Designing a nanobody against HlyU

The nanobody in this study covers a patch of beta strands on the transcriptional activator HlyU from a Candidatus Competibacteraceae bacterium, together with nearby loops and part of a helix. This surface mixes hydrophobic side chains with polar and charged ones. Every structure and every effect on binding described here comes from computational prediction, and none from experiment.

The target sequence is: MAIGSLFKKFLGAGASTPPAAETVDYNGYQIQPQPKQQGGQFVTAGIIRKTIGEQLKEQTFIRADTHTSFDDACAHSVRKAQQIIDEQGDRLFEH

The starting nanobody is: QVQLVESGGGLVQAGGSLTLSCVASGRTSSLEAMGWFRQAPGKEREFVAAIILSIGYTNYADSVKGRFTISRDDAKNTVYLQMNSLKPEETAVYYCAAARSPLFIARAGAYQYWGQGTQVTVSS

The two are predicted to dock like this:
Amino acid sequence: MAIGSLFKKFLGAGASTPPAAETVDYNGYQIQPQPKQQGGQFVTAGIIRKTIGEQLKEQTFIRADTHTSFDDACAHSVRKAQQIIDEQGDRLFEH
Amino acid sequence: QVQLVESGGGLVQAGGSLTLSCVASGRTSSLEAMGWFRQAPGKEREFVAAIILSIGYTNYADSVKGRFTISRDDAKNTVYLQMNSLKPEETAVYYCAAARSPLFIARAGAYQYWGQGTQVTVSS
Repeated sequence: MAIGSLFKKFLGAGASTPPAAETVDYNGYQIQPQPKQQGGQFVTAGIIRKTIGEQLKEQTFIRADTHTSFDDACAHSVRKAQQIIDEQGDRLFEH
Repeated sequence: QVQLVESGGGLVQAGGSLTLSCVASGRTSSLEAMGWFRQAPGKEREFVAAIILSIGYTNYADSVKGRFTISRDDAKNTVYLQMNSLKPEETAVYYCAAARSPLFIARAGAYQYWGQGTQVTVSS
């Protein structure tokens, strides 16, 4: 599923908190981009999930990067999550 | 190396307000996030609030959202925690913490620098 198709679902909303974007599967992890709105910008953020054993592990991440577009923030959030997964693997849940 | 010094703790009645301060000194340019944690006797340290210093984004534990406000004064390397409508169960030692990365700001393990703590006691 292309991230771009989620952009149109969120246009025109007056809510202070934008909805979460669609989950992206990556190397057995599930990435949910979840940019945080701050004024007229969106902060790169999301949730990384993986079932390990019988337990669903979940870790929220955030970066100091901001974007004026929700769609750009979602795309960037996915790329940063993939980088976290590549660098840390399952250890990302041990914080 | 970074040192953090908290102040502003004390005794307050339930429903009251208190402001905590945390002054950072040393190599503060390496810091990306600062936050507040608290620990009641016999309990684990829990997240209260954090701020990403470069962009001012704030994050709160659900239990304090709407009552507590974290803010900063960059000119003084100081972070504040305004606590309103305090409850007796919020009696704890409050710790200031600082991290080189905002990546996991709600997790104590993500923070490299810690203050010595300031006692907050909320009487019923």

Numbering runs sequentially along each chain and follows no antibody scheme. The nanobody initially meets the target through two loops, CDR2 (Ile52, Ile55 and Tyr57) and CDR3 (Pro102 to Ile105, and Arg107). Each design mutates the best nanobody so far, which we call the baseline.

We begin with I105K, and the prediction, in short, is far worse binding. Ile105 in CDR3 rests against target Ile62, whereas the lysine variant has no reliably predicted pose. A charged group is probably a poor partner for that hydrophobic side chain, so Ile105 stays.

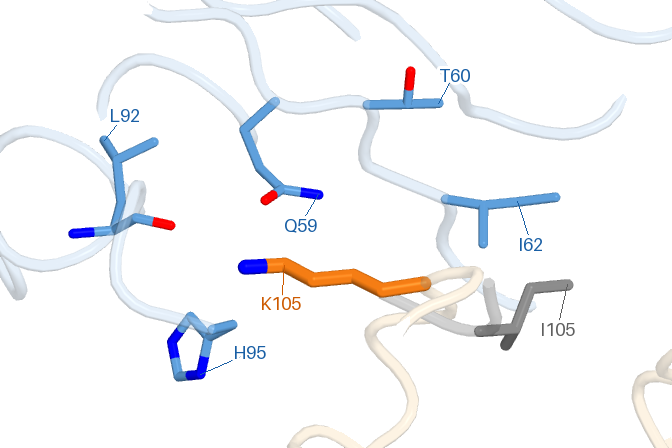
I105K is overlaid on the baseline pose near target Thr60 and Ile62, with the old side chain gray, the new one orange and target residues blue. In every panel, a dashed line is a polar contact in that particular model; only those that persist from model to model count as bonds in the text.

For Y57R, the call is predicted binding much weaker than the baseline's. Tyr57 in CDR2 lies against target Lys36 and Ile62, and its backbone hydrogen bonds to target Gln38. With arginine, the nanobody cannot be placed with confidence. Losing the ring and bringing a positive charge toward a lysine may both contribute.

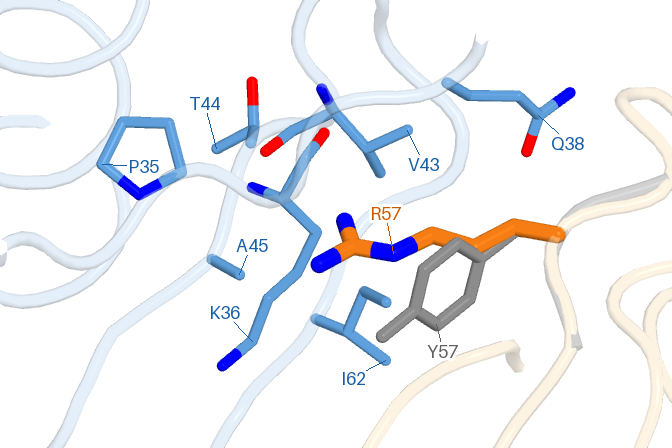
Y57R is overlaid on the baseline pose beside target Lys36, Gln38 and Ile62.

Here we examine F104P, which greatly diminishes predicted binding. Phe104 in CDR3 touches target Gln59, Phe61 and His95, and the proline variant gives no dependable complex. Proline removes the aromatic surface and restricts the backbone, which could also disturb the main-chain hydrogen bond between neighboring binder Leu103 and target Ile62.

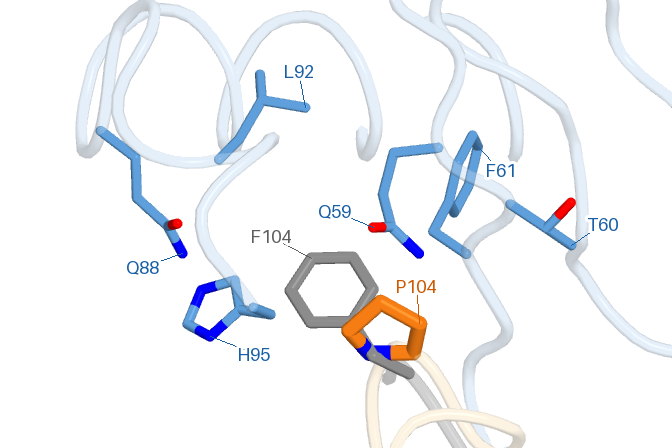
F104P is overlaid on the baseline pose near target Gln59, Phe61 and His95.

The I55N variant, built from the same baseline, is predicted to be the weaker binder. Ile55 in CDR2 covers target Val43, Ala64 and Thr66 while its backbone bonds to target Gln38. Asparagine leaves the pose uncertain. It is similar in size but polar, and presumably suits this cluster of methyl groups less well.

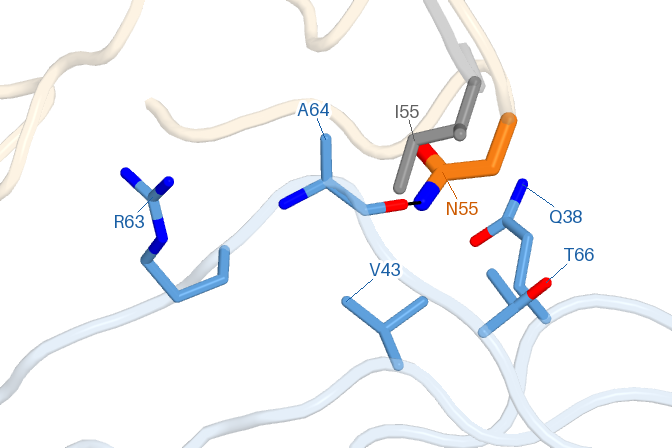
I55N is shown with target Gln38, Val43, Ala64 and Thr66.

Summed up briefly, Y57H is far worse for predicted binding. No trustworthy pose emerges to replace the packing of Tyr57 on target Lys36 and Ile62. Histidine is aromatic too, but smaller and more polar, so a ring alone seems insufficient. The starting nanobody remains the baseline.

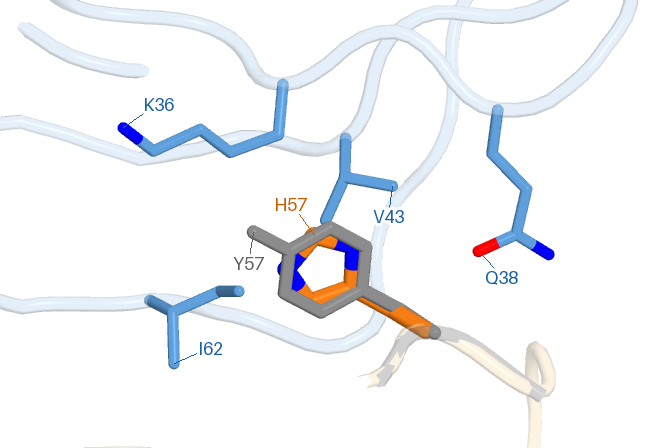
Y57H is overlaid on the baseline pose beside target Lys36, Gln38 and Ile62.

For S101K, the call is a large improvement in predicted binding. Ser101 in CDR3 has no consistent contact with the target. Lysine puts its positive charge close to target Arg63, which would ordinarily be unfavorable, and binder Ile55 loses its contact with target Thr66. These contacts do not explain the gain. S101K is carried forward into the baseline.

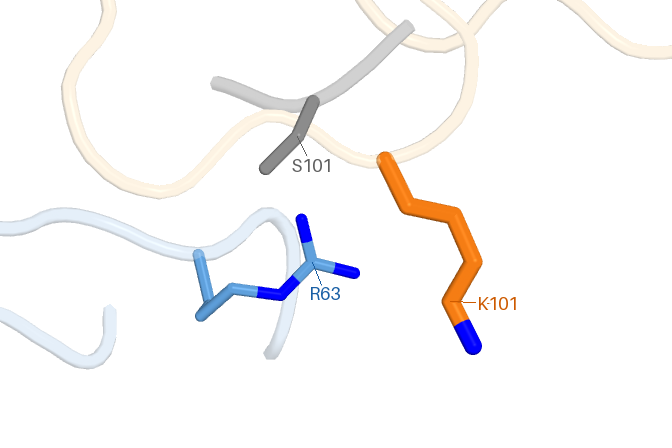
S101K is shown beside target Arg63.

Next we examine R107Y, which leaves predicted binding essentially unaffected. Arg107 in CDR3 hydrogen bonds to target Gln59 and the backbone of target Leu92 and Glu94, and leans on target His95. Tyrosine keeps the Gln59 bond and packs against Gln59 and His95, but gives up the backbone bonds. Binder Ile55 also regains target Thr66. The gains and losses may cancel, and the baseline keeps arginine.

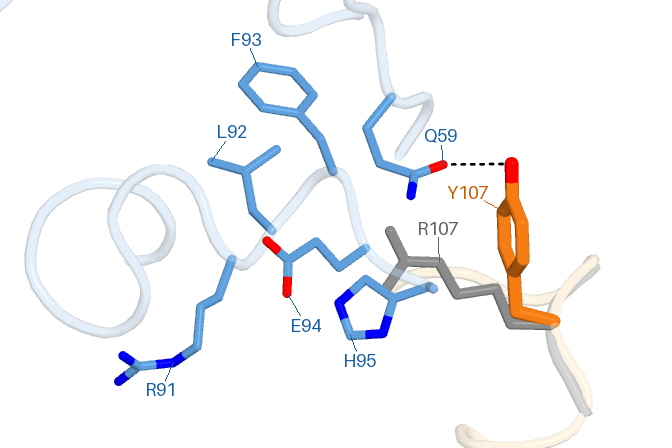
R107Y is shown with target Gln59, Leu92, Glu94 and His95.

The S54R variant is predicted to be neither clearly stronger nor weaker than the baseline. Ser54 in CDR2 only grazes target Ala64. Arginine hydrogen bonds to that residue's backbone, and binder Lys101 now packs against target Arg63. The new bond may only repay the cost of displacing water and ordering a flexible side chain. The mutation is not kept.

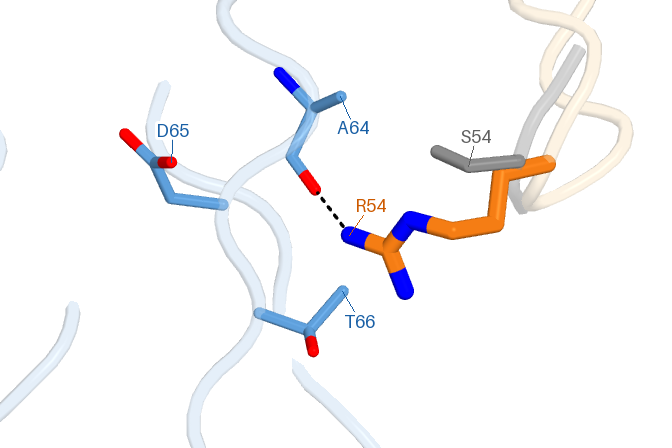
S54R is shown with target Ala64, Asp65 and Thr66.

In a word, the prediction for L103Y is better. Leu103 in CDR3 pairs its backbone with that of target Ile62 and sits against target Arg63 and Ile84. Tyrosine preserves all of this and adds a hydrogen bond to Glu87 on the target helix. The larger ring, the polar tip or both could account for the gain. The baseline now carries S101K and L103Y.

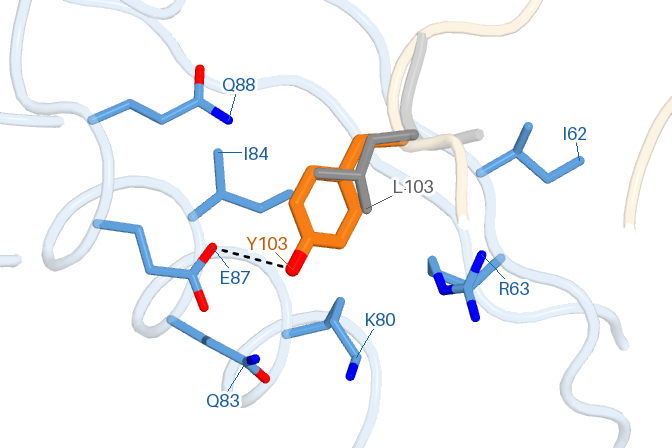
L103Y is shown with target Ile62, Arg63, Ile84 and Glu87.

For F104I, the call is sharply weakened predicted binding. Phe104 contacts target Gln59 and Phe61, but isoleucine reaches only Gln59. Elsewhere, binder Tyr103 loses its bond to target Glu87, and binder Tyr57 its packing on target Gln38. New contacts from binder Lys101 to target Arg63 and from Tyr103 to target Lys80 evidently do not compensate. Hydrophobicity alone appears unable to replace the contact between aromatic rings.

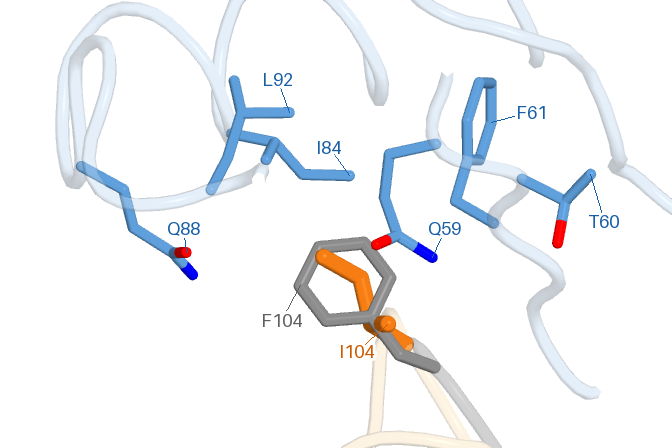
F104I is shown with target Gln59, Phe61 and Ile84.

Now consider P102D, which strongly diminishes predicted binding. Pro102 in CDR3 hydrogen bonds through its backbone to target Arg63. Aspartate packs against that arginine, forms a salt bridge with it and bonds to the backbone of target Ala64. These attractive contacts do not explain the loss. Perhaps proline's rigidity holds the loop in a useful shape.

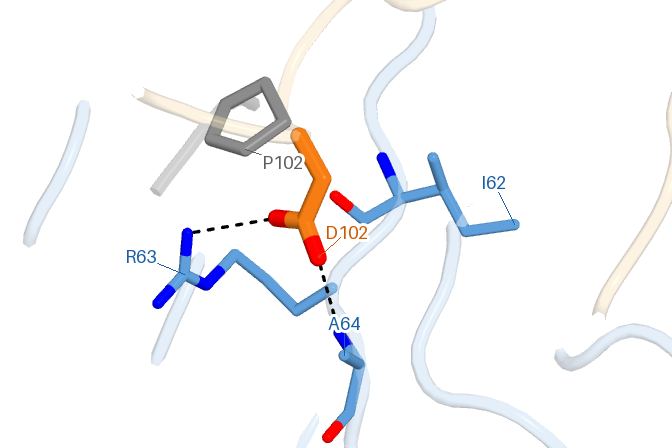
P102D is shown with target Ile62, Arg63 and Ala64.

Built from the baseline, the Y57N variant is predicted to be much the weaker binder. Tyr57 here spans target Lys36, Gln38 and Ile62, while asparagine yields no convincing placement. Arginine, histidine and asparagine all fare badly, which suggests that this site depends on tyrosine's broad, largely nonpolar ring.

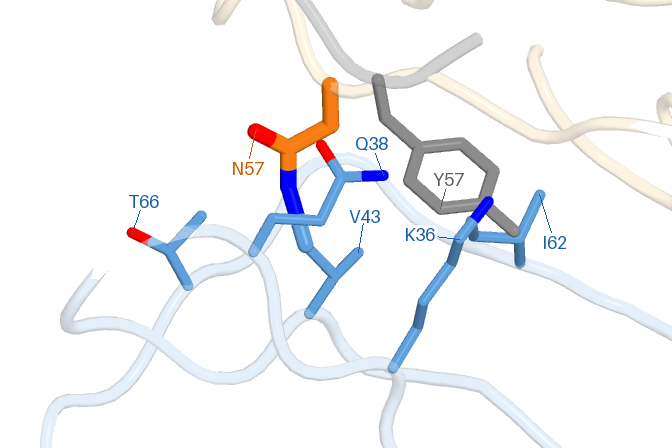
Y57N is shown with target Lys36, Gln38 and Ile62.

The short verdict on P102A is far worse predicted binding. Proline's backbone bond to target Arg63 disappears, and alanine merely brushes target Ile62 and Arg63. Binder Tyr103 also loses its bond to target Glu87. Since a neutral replacement suffers as a charged one does, the likeliest common cause is the loss of proline's constraint on the loop.

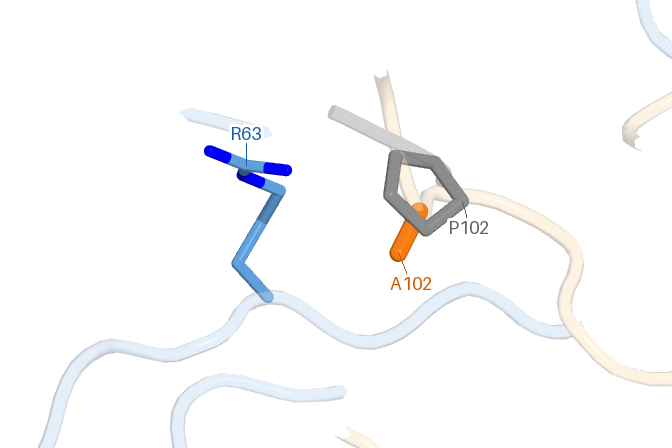
P102A is shown beside target Arg63.

For F104Q, the call is weakened predicted binding relative to the baseline. Glutamine keeps the packing on target Gln59 and adds a hydrogen bond to it, but loses target Phe61. Binder Arg107 gives up its own bond to Gln59, while binder Ile55 gains contact with target Ala64. The penalty is milder than with isoleucine, yet it again points to the value of a ring against Phe61.

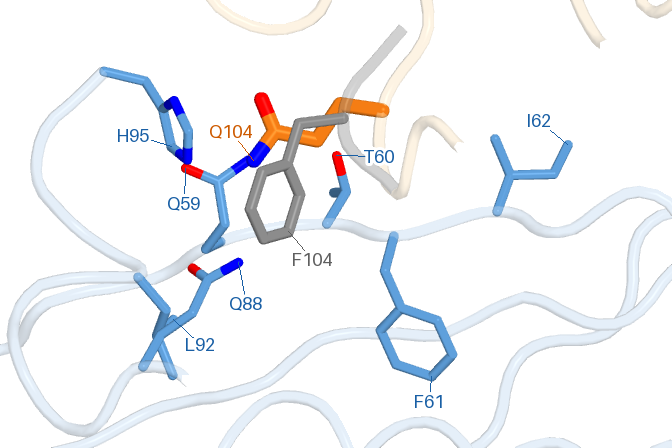
F104Q is shown with target Gln59, Phe61 and His95.

Here we examine I55L, and predicted binding is about unchanged by it. Leucine retains the backbone bond to target Gln38 and the packing on target Val43 and Thr66, and also touches target Ala64. Set beside the asparagine result, this suggests that nonpolar character matters more here than exact branching. The baseline keeps isoleucine.

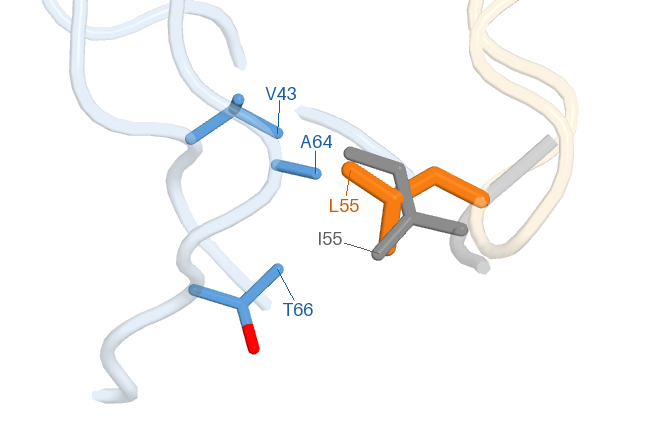
I55L is shown with target Val43, Ala64 and Thr66.

The I52A variant is predicted to be a far weaker binder than the baseline. Ile52 in CDR2 nestles against target Ile62 and Ala64, and with alanine the binding arrangement becomes uncertain. A lone methyl group is probably too short to fill this hydrophobic space.

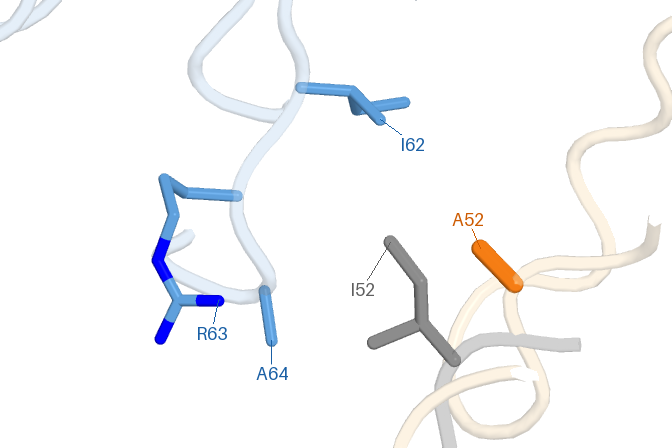
I52A is shown with target Ile62, Arg63 and Ala64.

In a word, the predicted effect of K101Y is neutral. Lys101 makes only glancing contact with target Arg63 in this baseline, whereas tyrosine packs against it. Binder Phe104 gains target Ile84, and binder Tyr103 loses its bond to target Glu87. An uncharged residue does about as well as lysine, so the earlier gain over serine may owe more to size than to charge. Lys101 stays.

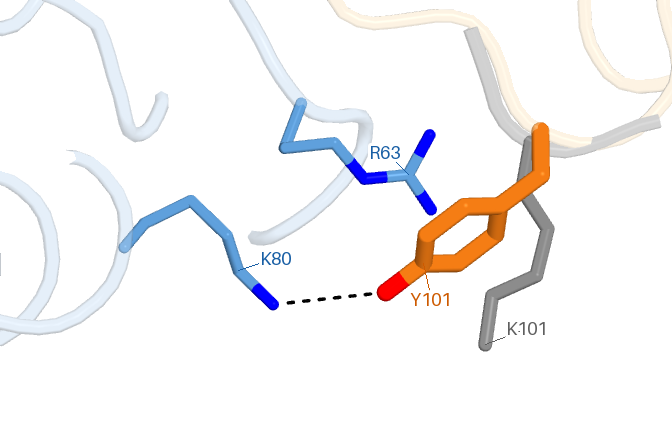
K101Y is shown with target Arg63 and Lys80.

For R107S, the call is improved predicted binding. Arg107 packs on target Gln59 and His95, and hydrogen bonds to Gln59 and the backbone of target Leu92, Glu94 and His95. Serine retains only the packing on His95, while binder Phe104 gains contact with target Ile84. A small side chain may let the loop settle more comfortably than arginine or tyrosine does, and bonds to the target's chain end may be worth little. R107S joins the baseline.

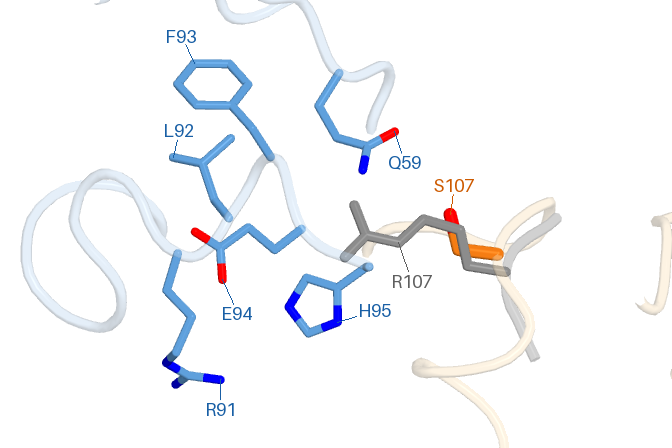
R107S is shown with target Gln59, Leu92, Glu94 and His95.

The best design overall combines S101K, L103Y and R107S. It is predicted to bind far better than the starting nanobody, and its interface is modelled with confidence.

Its sequence is: QVQLVESGGGLVQAGGSLTLSCVASGRTSSLEAMGWFRQAPGKEREFVAAIILSIGYTNYADSVKGRFTISRDDAKNTVYLQMNSLKPEETAVYYCAAARKPYFIASAGAYQYWGQGTQVTVSS

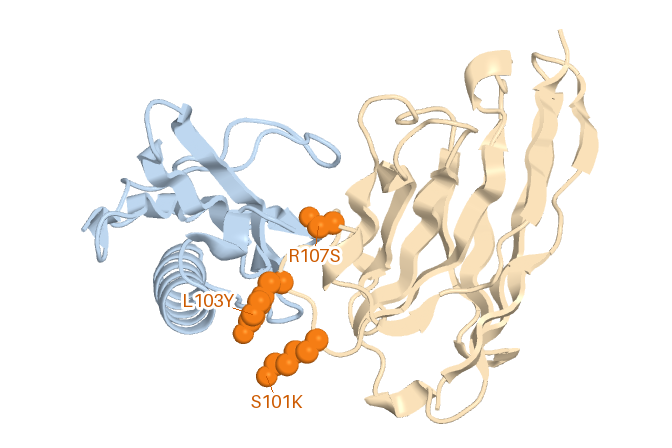
The final complex shows the target in pale blue and the nanobody in pale orange, with the side chains from S101K, L103Y and R107S as orange spheres.

For this target, the predictions favor a binder that covers the strands with well-fitted nonpolar surface. Binder Ile52, Tyr57 and Ile105 converge on target Ile62, and binder position 55 accepts isoleucine or leucine against target Val43 and Thr66. In CDR3, they favor proline at 102, a tyrosine at 103 that pairs with the backbone of target Ile62 and reaches the helix, and phenylalanine at 104 against target Phe61. Around this core, they prefer a larger residue such as lysine or tyrosine at binder position 101 and a small serine at 107. Binder Glu32 in CDR1 also forms a salt bridge with target Arg63 in the final model, although no mutation tests its worth.

The predictions argue against putting charged or small polar residues into the hydrophobic core, shortening Ile52, replacing Pro102, or giving up Tyr57 or Phe104. An extra hydrogen bond or salt bridge does not by itself promise better predicted binding, and the designs that fare best preserve the core packing.